# Minibinder design against a GAF domain-containing protein

The target is a GAF domain-containing protein from the FCB group.

Target sequence: MAEKPMYREMMTDLERTVSEGGTAEEVLKAVCDYLCREHPECDWAGYYLVDPSAEGELFLGPYAGAPTEHDRIRFGEGVCGQAASGLKTFLVDDVAEEDNYLSCSPEVRSEIVVPVFHEGVLAGEIDLDSHHISGFGPEDGEFLEWLAGLTAEFADRARKGEGGS

Starting binder sequence: RRRRMPDGYLETMEIDGRTYHLLADFKGDIITVYVYEQDPKTLVPRRIGEVEMDWDPDDEVDDEFLDEVFERAAREVLQ

A model of the two together, with the target as the first chain:
Amino acid sequence: MAEKPMYREMMTDLERTVSEGGTAEEVLKAVCDYLCREHPECDWAGYYLVDPSAEGELFLGPYAGAPTEHDRIRFGEGVCGQAASGLKTFLVDDVAEEDNYLSCSPEVRSEIVVPVFHEGVLAGEIDLDSHHISGFGPEDGEFLEWLAGLTAEFADRARKGEGGS
Amino acid sequence: RRRRMPDGYLETMEIDGRTYHLLADFKGDIITVYVYEQDPKTLVPRRIGEVEMDWDPDDEVDDEFLDEVFERAAREVLQ
């Protein structure tokens, strides 16, 4: 992962994006905007955040790309819900082959979802969609897992309603 | 089941019909294993414990080593 020039440039840029600051929501939004702009296969990028007041639910946080109908996702439902309940990355080469898939948009063909942990607590997940079959690979999983670590504190703050605690 | 990540590993266990997830996080000479119990109705993984272990970063991290790490964490948290 880190040895490919594209990922090294993206990692450097994203570290700068996060260090430049802003509210937690602004930082996560800037990350999503960056991914959709710079990752050749990323057509949609967003954070789904664990709702601290509604057990077993994710809600849509900052995102870039087309609007989606799935503002809230239950643990276990769809690719995002399965990543949350299983605490693991899901790499889906073709959404048409997934039995437990929540269609975000008819144009989406592949998806990768990566859990975001902050100090051993699931804060949310990073969700990327592509309009191409097999838009993402294992190296994207490694990259996004790194990004999840970089943005974990911001995801935890954003889900709690940004205000310092 | 066992996912290799840049700085961590995950193992899922079924014990007496209950699902547990163990996440081993390697930082320096410390391994922290977080243990989660999945709620059977909501599927929410709740953290029920954590175990810290010293380790030599020069040692090979292979399946036998990870088996010992996860077995120790399970024993200490799940008994």

All structures and effects on binding described here are computed predictions, with no lab measurement behind them.

## 1. E50->K

E50, on the binder's fifth strand, makes no lasting contact with the target. Carrying E50->K, the binder is predicted to bind like the starting design, which remains the reference. The lysine finds no partner either, which probably explains why reversing the charge matters so little.

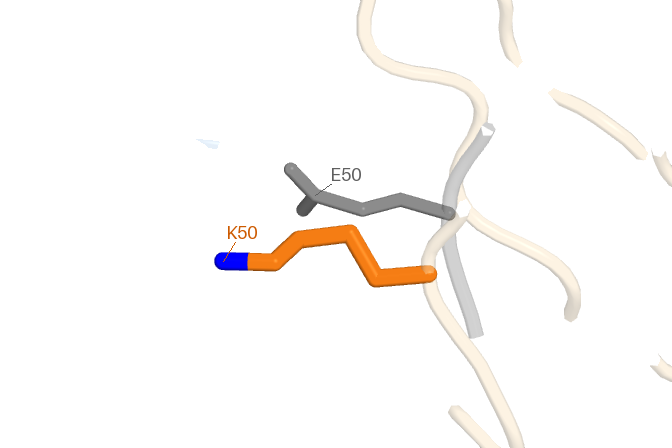
E50->K, with no target residue near enough to draw; close-ups show the old side chain in gray, the new one in orange and target residues in blue. Only one of the repeated predictions is pictured each time, with dashes for its possible hydrogen bonds; the discussion ignores those that don't recur across predictions.

## 2. Y36->N

Y36, on the binder's fourth strand, rests against target L87 and hydrogen bonds to the backbone of target G120. The predicted effect of Y36->N on binding is strongly unfavorable, and the substitution is dropped. The binder can no longer be placed reliably on the target. Asparagine can form hydrogen bonds, but is probably too short to cover the leucine while reaching that backbone.

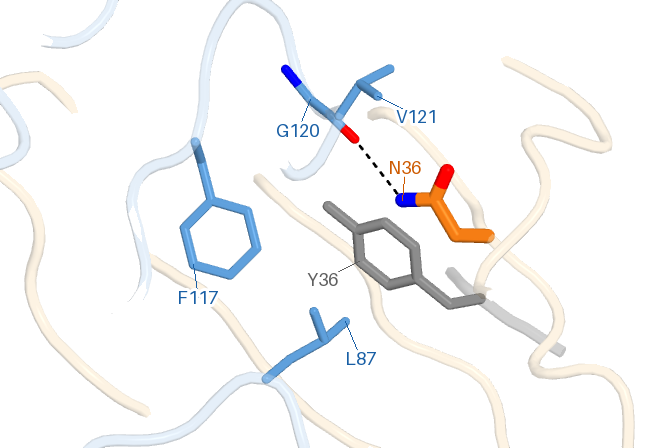
Y36->N, with target L87, F117, G120 and V121.

## 3. L43->F

Binder L43, on the fifth strand, only grazes target F75, G76 and S85. Relative to the reference, L43->F is expected to bind worse, so leucine stays. The new ring does lie against F75, and the contacts alone do not explain the loss. A rigid aromatic group may fit this edge less comfortably than leucine.

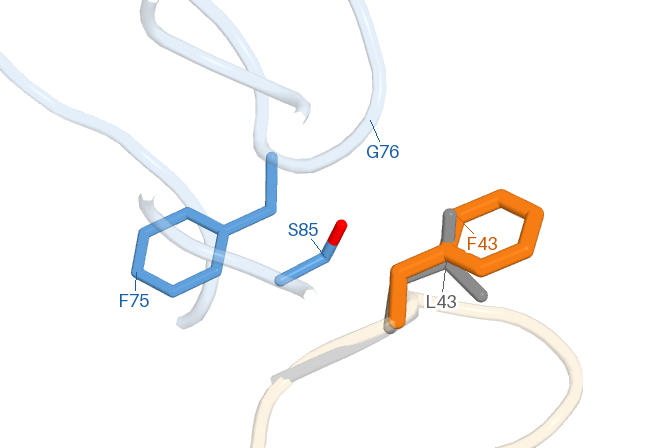
L43->F, with target F75, G76 and S85.

## 4. P45->Y

P45, also on the binder's fifth strand, nestles against target F75, S85 and L87. In the presence of P45->Y, predicted binding is greatly diminished, and the reference is unchanged. No dependable arrangement of the complex emerges. Proline is compact and restrains the backbone, so tyrosine may both crowd the site and relax a useful local shape.

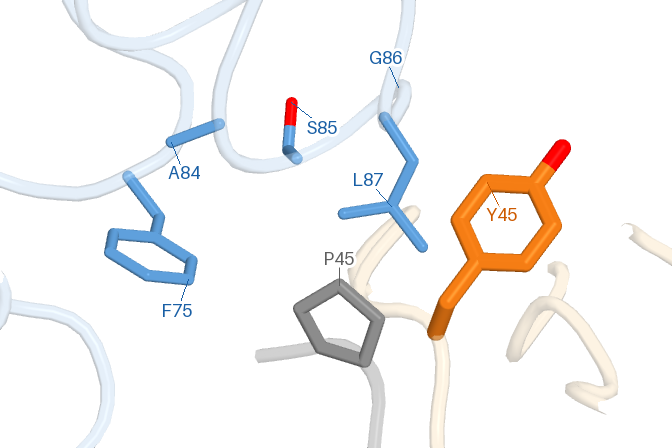
P45->Y, with target F75, A84, S85, G86 and L87.

## 5. G8->K

G8, on the binder's second strand, has no side chain and no consistent contact with the target. The G8->K variant, set against the reference, is predicted to be a stronger binder and becomes the new reference. K8 lies against target F117, and the binder shifts its position on the target. Lysine's long hydrocarbon stem can cover an aromatic ring while its charged tip stays in water. That is a plausible source of the gain, though the shift may also contribute.

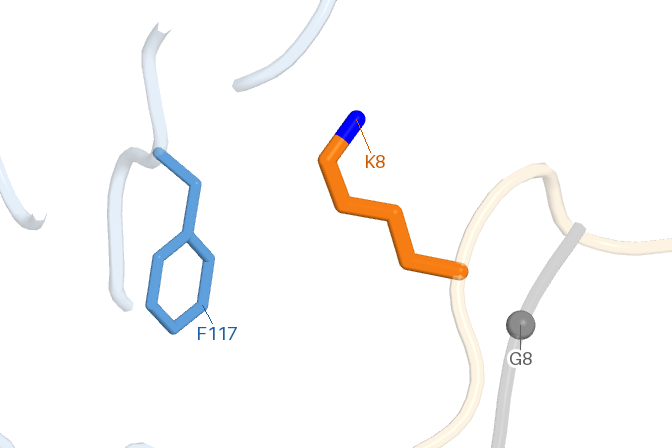
G8->K, with target F117.

## 6. D56->N

D56 sits in a binder loop and does not engage the target. With D56->N, the modelled complex seems just as tightly bound, and the reference still carries only G8->K. Asparagine also stays clear of the interface, so removing the negative charge probably changes nothing the target encounters.

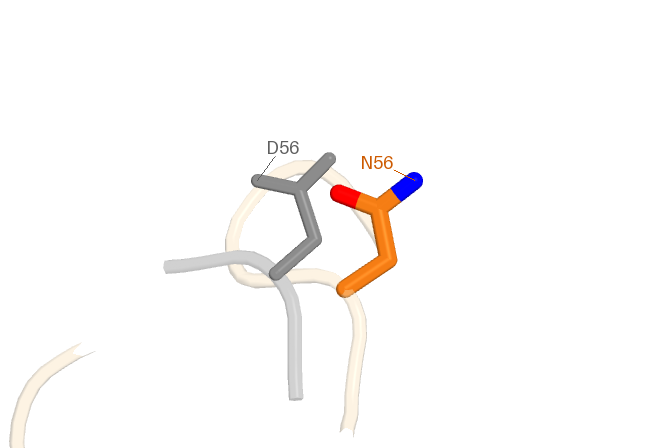
D56->N, with no target residue close enough to show.

## 7. H21->K

H21, on the binder's third strand, hydrogen bonds to the backbone of target S85 and leans on G86 and L87. Carrying H21->K, the binder is predicted to bind about as well as the reference, which keeps its histidine. Lysine preserves the contact with G86 and L87 but loses the hydrogen bond. Covering this surface may therefore matter more than that particular bond.

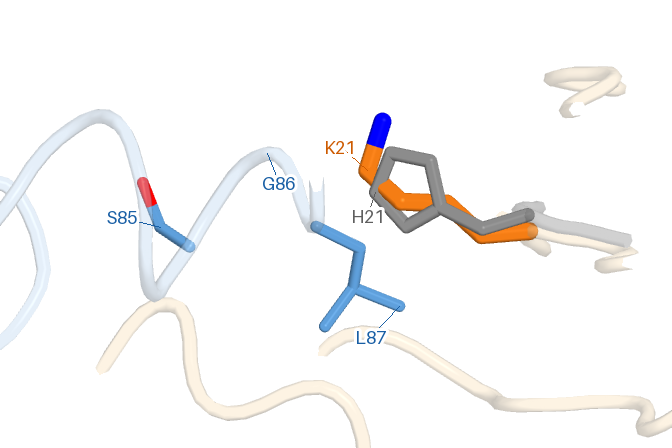
H21->K, with target S85, G86 and L87.

## 8. P45->F

This round returns to binder P45 and its seat against target F75, S85 and L87. The computed effect of P45->F on binding is strongly unfavorable, and proline stays. As with tyrosine, the binder has no convincing placement. Phenylalanine lacks the hydroxyl, which points to ring bulk or the loss of proline itself as the shared problem.

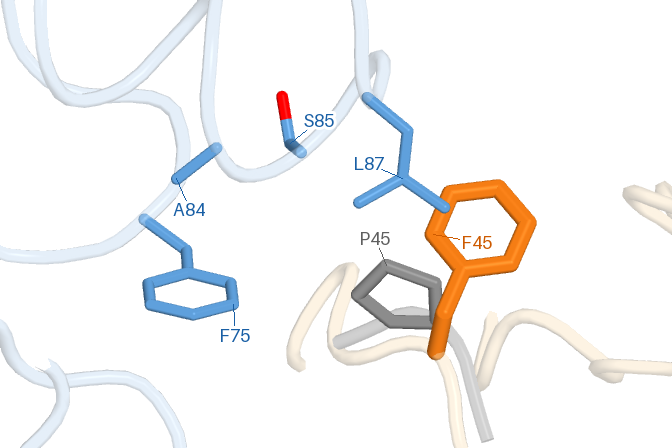
P45->F, with target F75, A84, S85 and L87.

## 9. Y36->H

Binder Y36 spans target L87 and the backbone of G120, touching the first and hydrogen bonding to the second. Relative to the reference, Y36->H is expected to bind about the same and is not carried forward. Histidine retains both interactions. Set beside the asparagine result, this suggests that a flat ring with a hydrogen-bonding group suits the position, and that it need not be tyrosine.

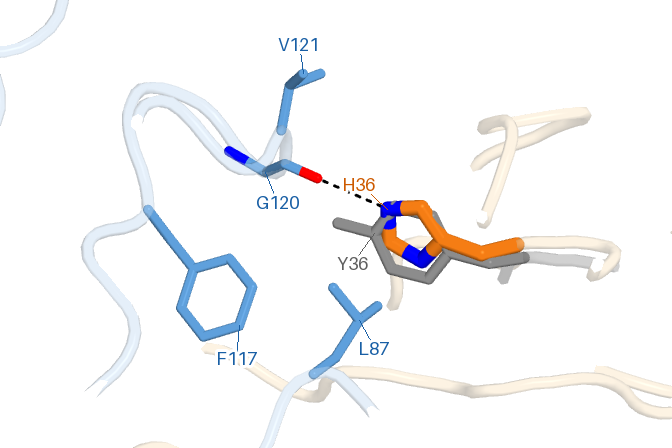
Y36->H, with target L87, F117, G120 and V121.

## 10. R46->E

R46, on the binder's fifth strand, forms a salt bridge with target E55. In the presence of R46->E, predicted binding appears unaffected, and the reference stands. The salt bridge disappears, binder V44 loses touch with E55, and binder D39 ends up near that like-charged residue. Meanwhile, binder P6 gains contact with target W146. The new contact may offset the losses, or the salt bridge may be worth little, as is common for exposed charge pairs.

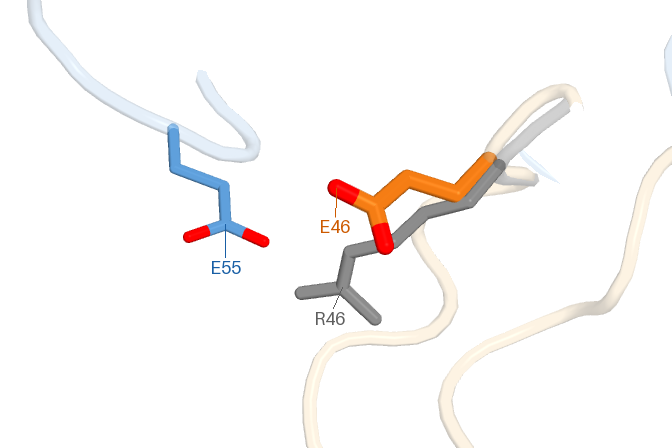
R46->E, with target E55.

## 11. L23->F

L23, on the binder's third strand, sits against target F117. The L23->F variant, set against the reference, is a weaker binder in the prediction and is set aside. Phenylalanine still meets F117, so no lost contact accounts for the decline. The larger, flatter side chain may simply fit the available space less well.

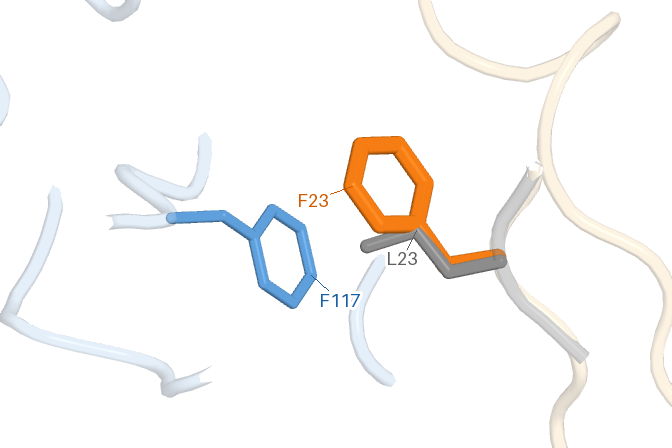
L23->F, with target F117.

## 12. L23->I

Binder L23, the partner of target F117, now changes to its isomer. With L23->I, the modelled complex seems just as tightly bound, and leucine is retained. Isoleucine touches both F117 and target L87, while binder L10 loses its contact with L87. An aliphatic side chain of the same size seems to redistribute the packing at little cost.

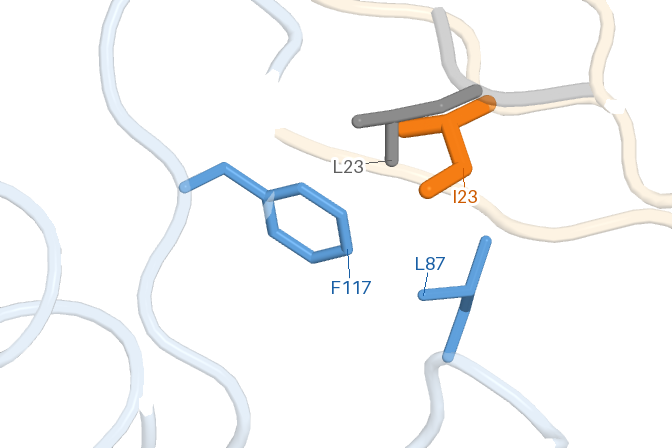
L23->I, with target L87 and F117.

## 13. P45->L

Here leucine replaces binder P45, which lies against target F75, S85 and L87. Carrying P45->L, the binder is predicted to bind far worse than the reference, so the substitution is discarded. Once again the complex has no trustworthy arrangement. Leucine is hydrophobic without being aromatic, so the position probably depends on proline's small size, its backbone constraint, or both.

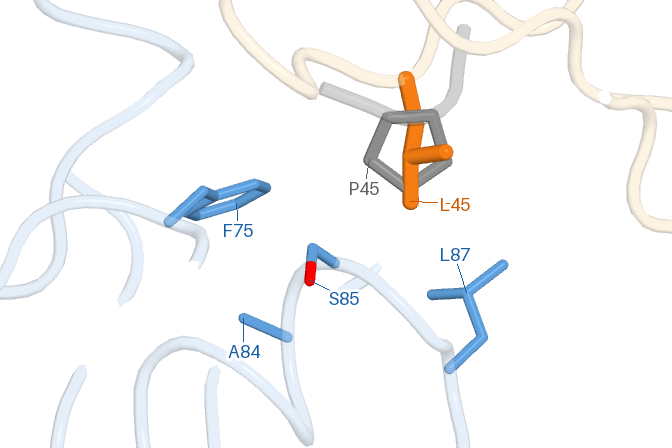
P45->L, with target F75, A84, S85 and L87.

## 14. L23->P

Proline takes the place of binder L23, the strand residue facing target F117. The predicted effect of L23->P on binding is unfavorable, and the reference is kept. Proline touches target L87 and F117, and binder L10 lets go of L87. Isoleucine gives the same pattern without a penalty, so the cause may lie in the backbone: proline lacks the amide hydrogen used in strand pairing and can distort a sheet.

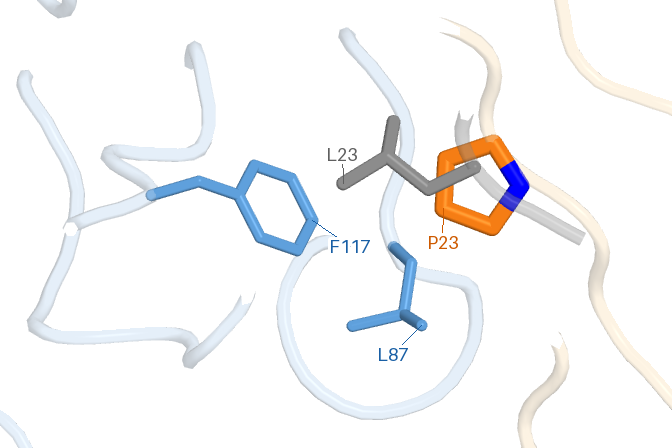
L23->P, with target L87 and F117.

## 15. Y36->T

Threonine replaces binder Y36, the ring that contacts target L87 and hydrogen bonds to the G120 backbone. Relative to the reference, Y36->T is expected to bind far worse and is not adopted. Threonine only brushes L87 and G120, and the hydrogen bond is gone. Binder H21 also loses its bond to target S85 and its contact with G86, although binder L43 settles against S85. Like asparagine, threonine seems too short to span the site, and its neighbors appear to be unsettled as a result.

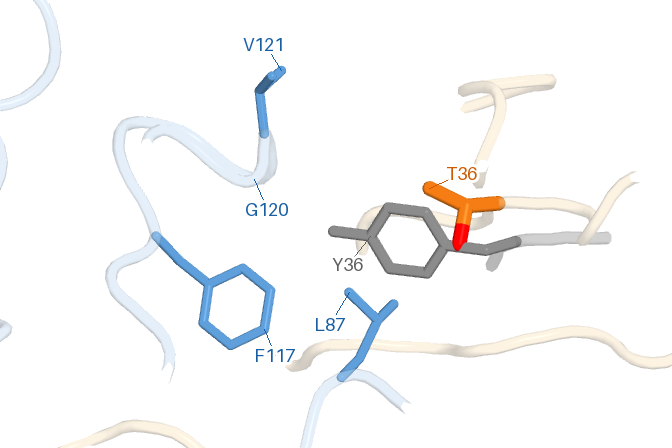
Y36->T, with target L87, F117, G120 and V121.

## 16. L10->W

L10, on the binder's second strand, contacts target L87 and K88 in the reference. In the presence of L10->W, predicted binding is sharply diminished, and leucine stays. Tryptophan keeps K88 but no longer meets L87. Position 10 also loses L87 in round 12 without harm, though I23 picks up the contact there. The large drop may thus reflect the indole's bulk as well as a contact left unreplaced.

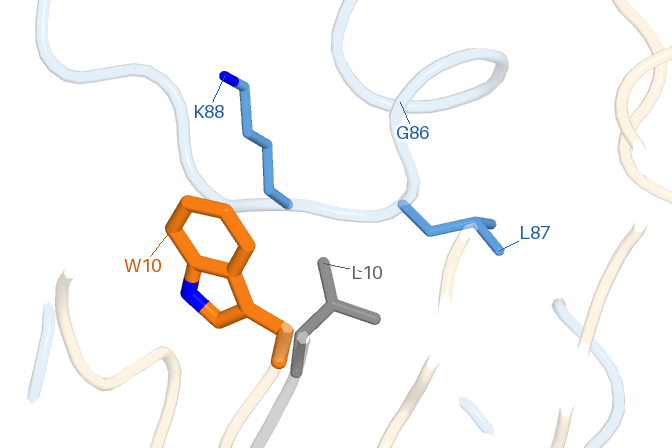
L10->W, with target G86, L87 and K88.

## 17. P6->G

P6, in a loop near the binder's N-terminus, has no persistent target contact in the reference. The P6->G variant, set against the reference, is predicted to be a much stronger binder and becomes the new reference. Glycine itself only skims target E145, but neighboring binder M5 now lies against target K88, P115 and E145. Exchanging a rigid residue for a flexible one probably lets the chain turn so that the methionine can reach this patch.

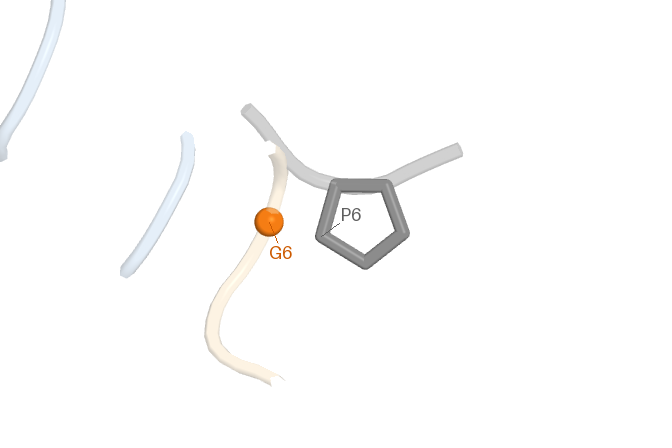
P6->G, with no target residue near enough to be drawn.

## The best design and what the target wants

The best design carries G8->K and P6->G, and is predicted to bind far better than the starting design.

Final binder sequence: RRRRMGDKYLETMEIDGRTYHLLADFKGDIITVYVYEQDPKTLVPRRIGEVEMDWDPDDEVDDEFLDEVFERAAREVLQ

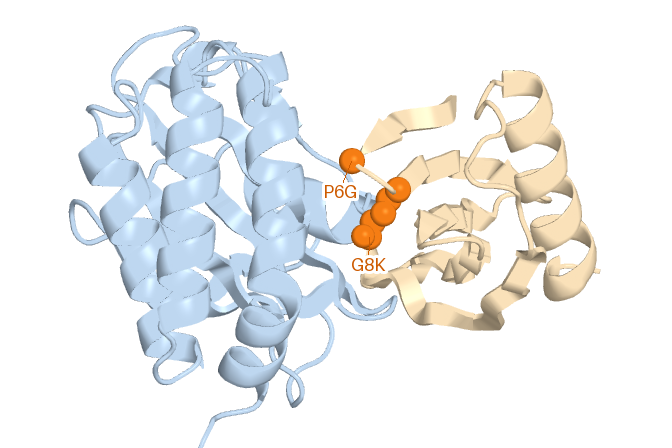
The whole final complex, with the target in pale blue, the binder in pale orange and the side chains that differ from the start as orange spheres.

The predictions favor a binder sheet that surrounds target L87, here with L10, H21, Y36 and P45, and covers target F117, here with L23 and K8. Position 45, which also meets target F75, favors proline over every larger replacement tried. Position 36 favors a ring that can hydrogen bond to the target's G120 backbone, either tyrosine or histidine. Position 23 suits leucine or isoleucine, and position 21 accepts histidine or lysine. Binder Q38 and R47 add hydrogen bonds to the target backbone at S85 and at E119 and G120 respectively, but their importance is untested.

Both predicted gains come from extending the interface near the binder's N-terminus. Lysine at position 8 reaches F117, and glycine at position 6 appears to free M5 to contact target K88, P115 and E145.

The predictions disfavor larger aromatic side chains at binder positions 10, 23, 43 and 45, short polar ones at 36, and proline at 23. The charge changes tried at 46, 50 and 56 make little difference, even when a salt bridge is lost. Overall, the modelled target favors close-fitting side chains over added bulk, with enough backbone freedom to bring the binder's N-terminal segment onto its surface.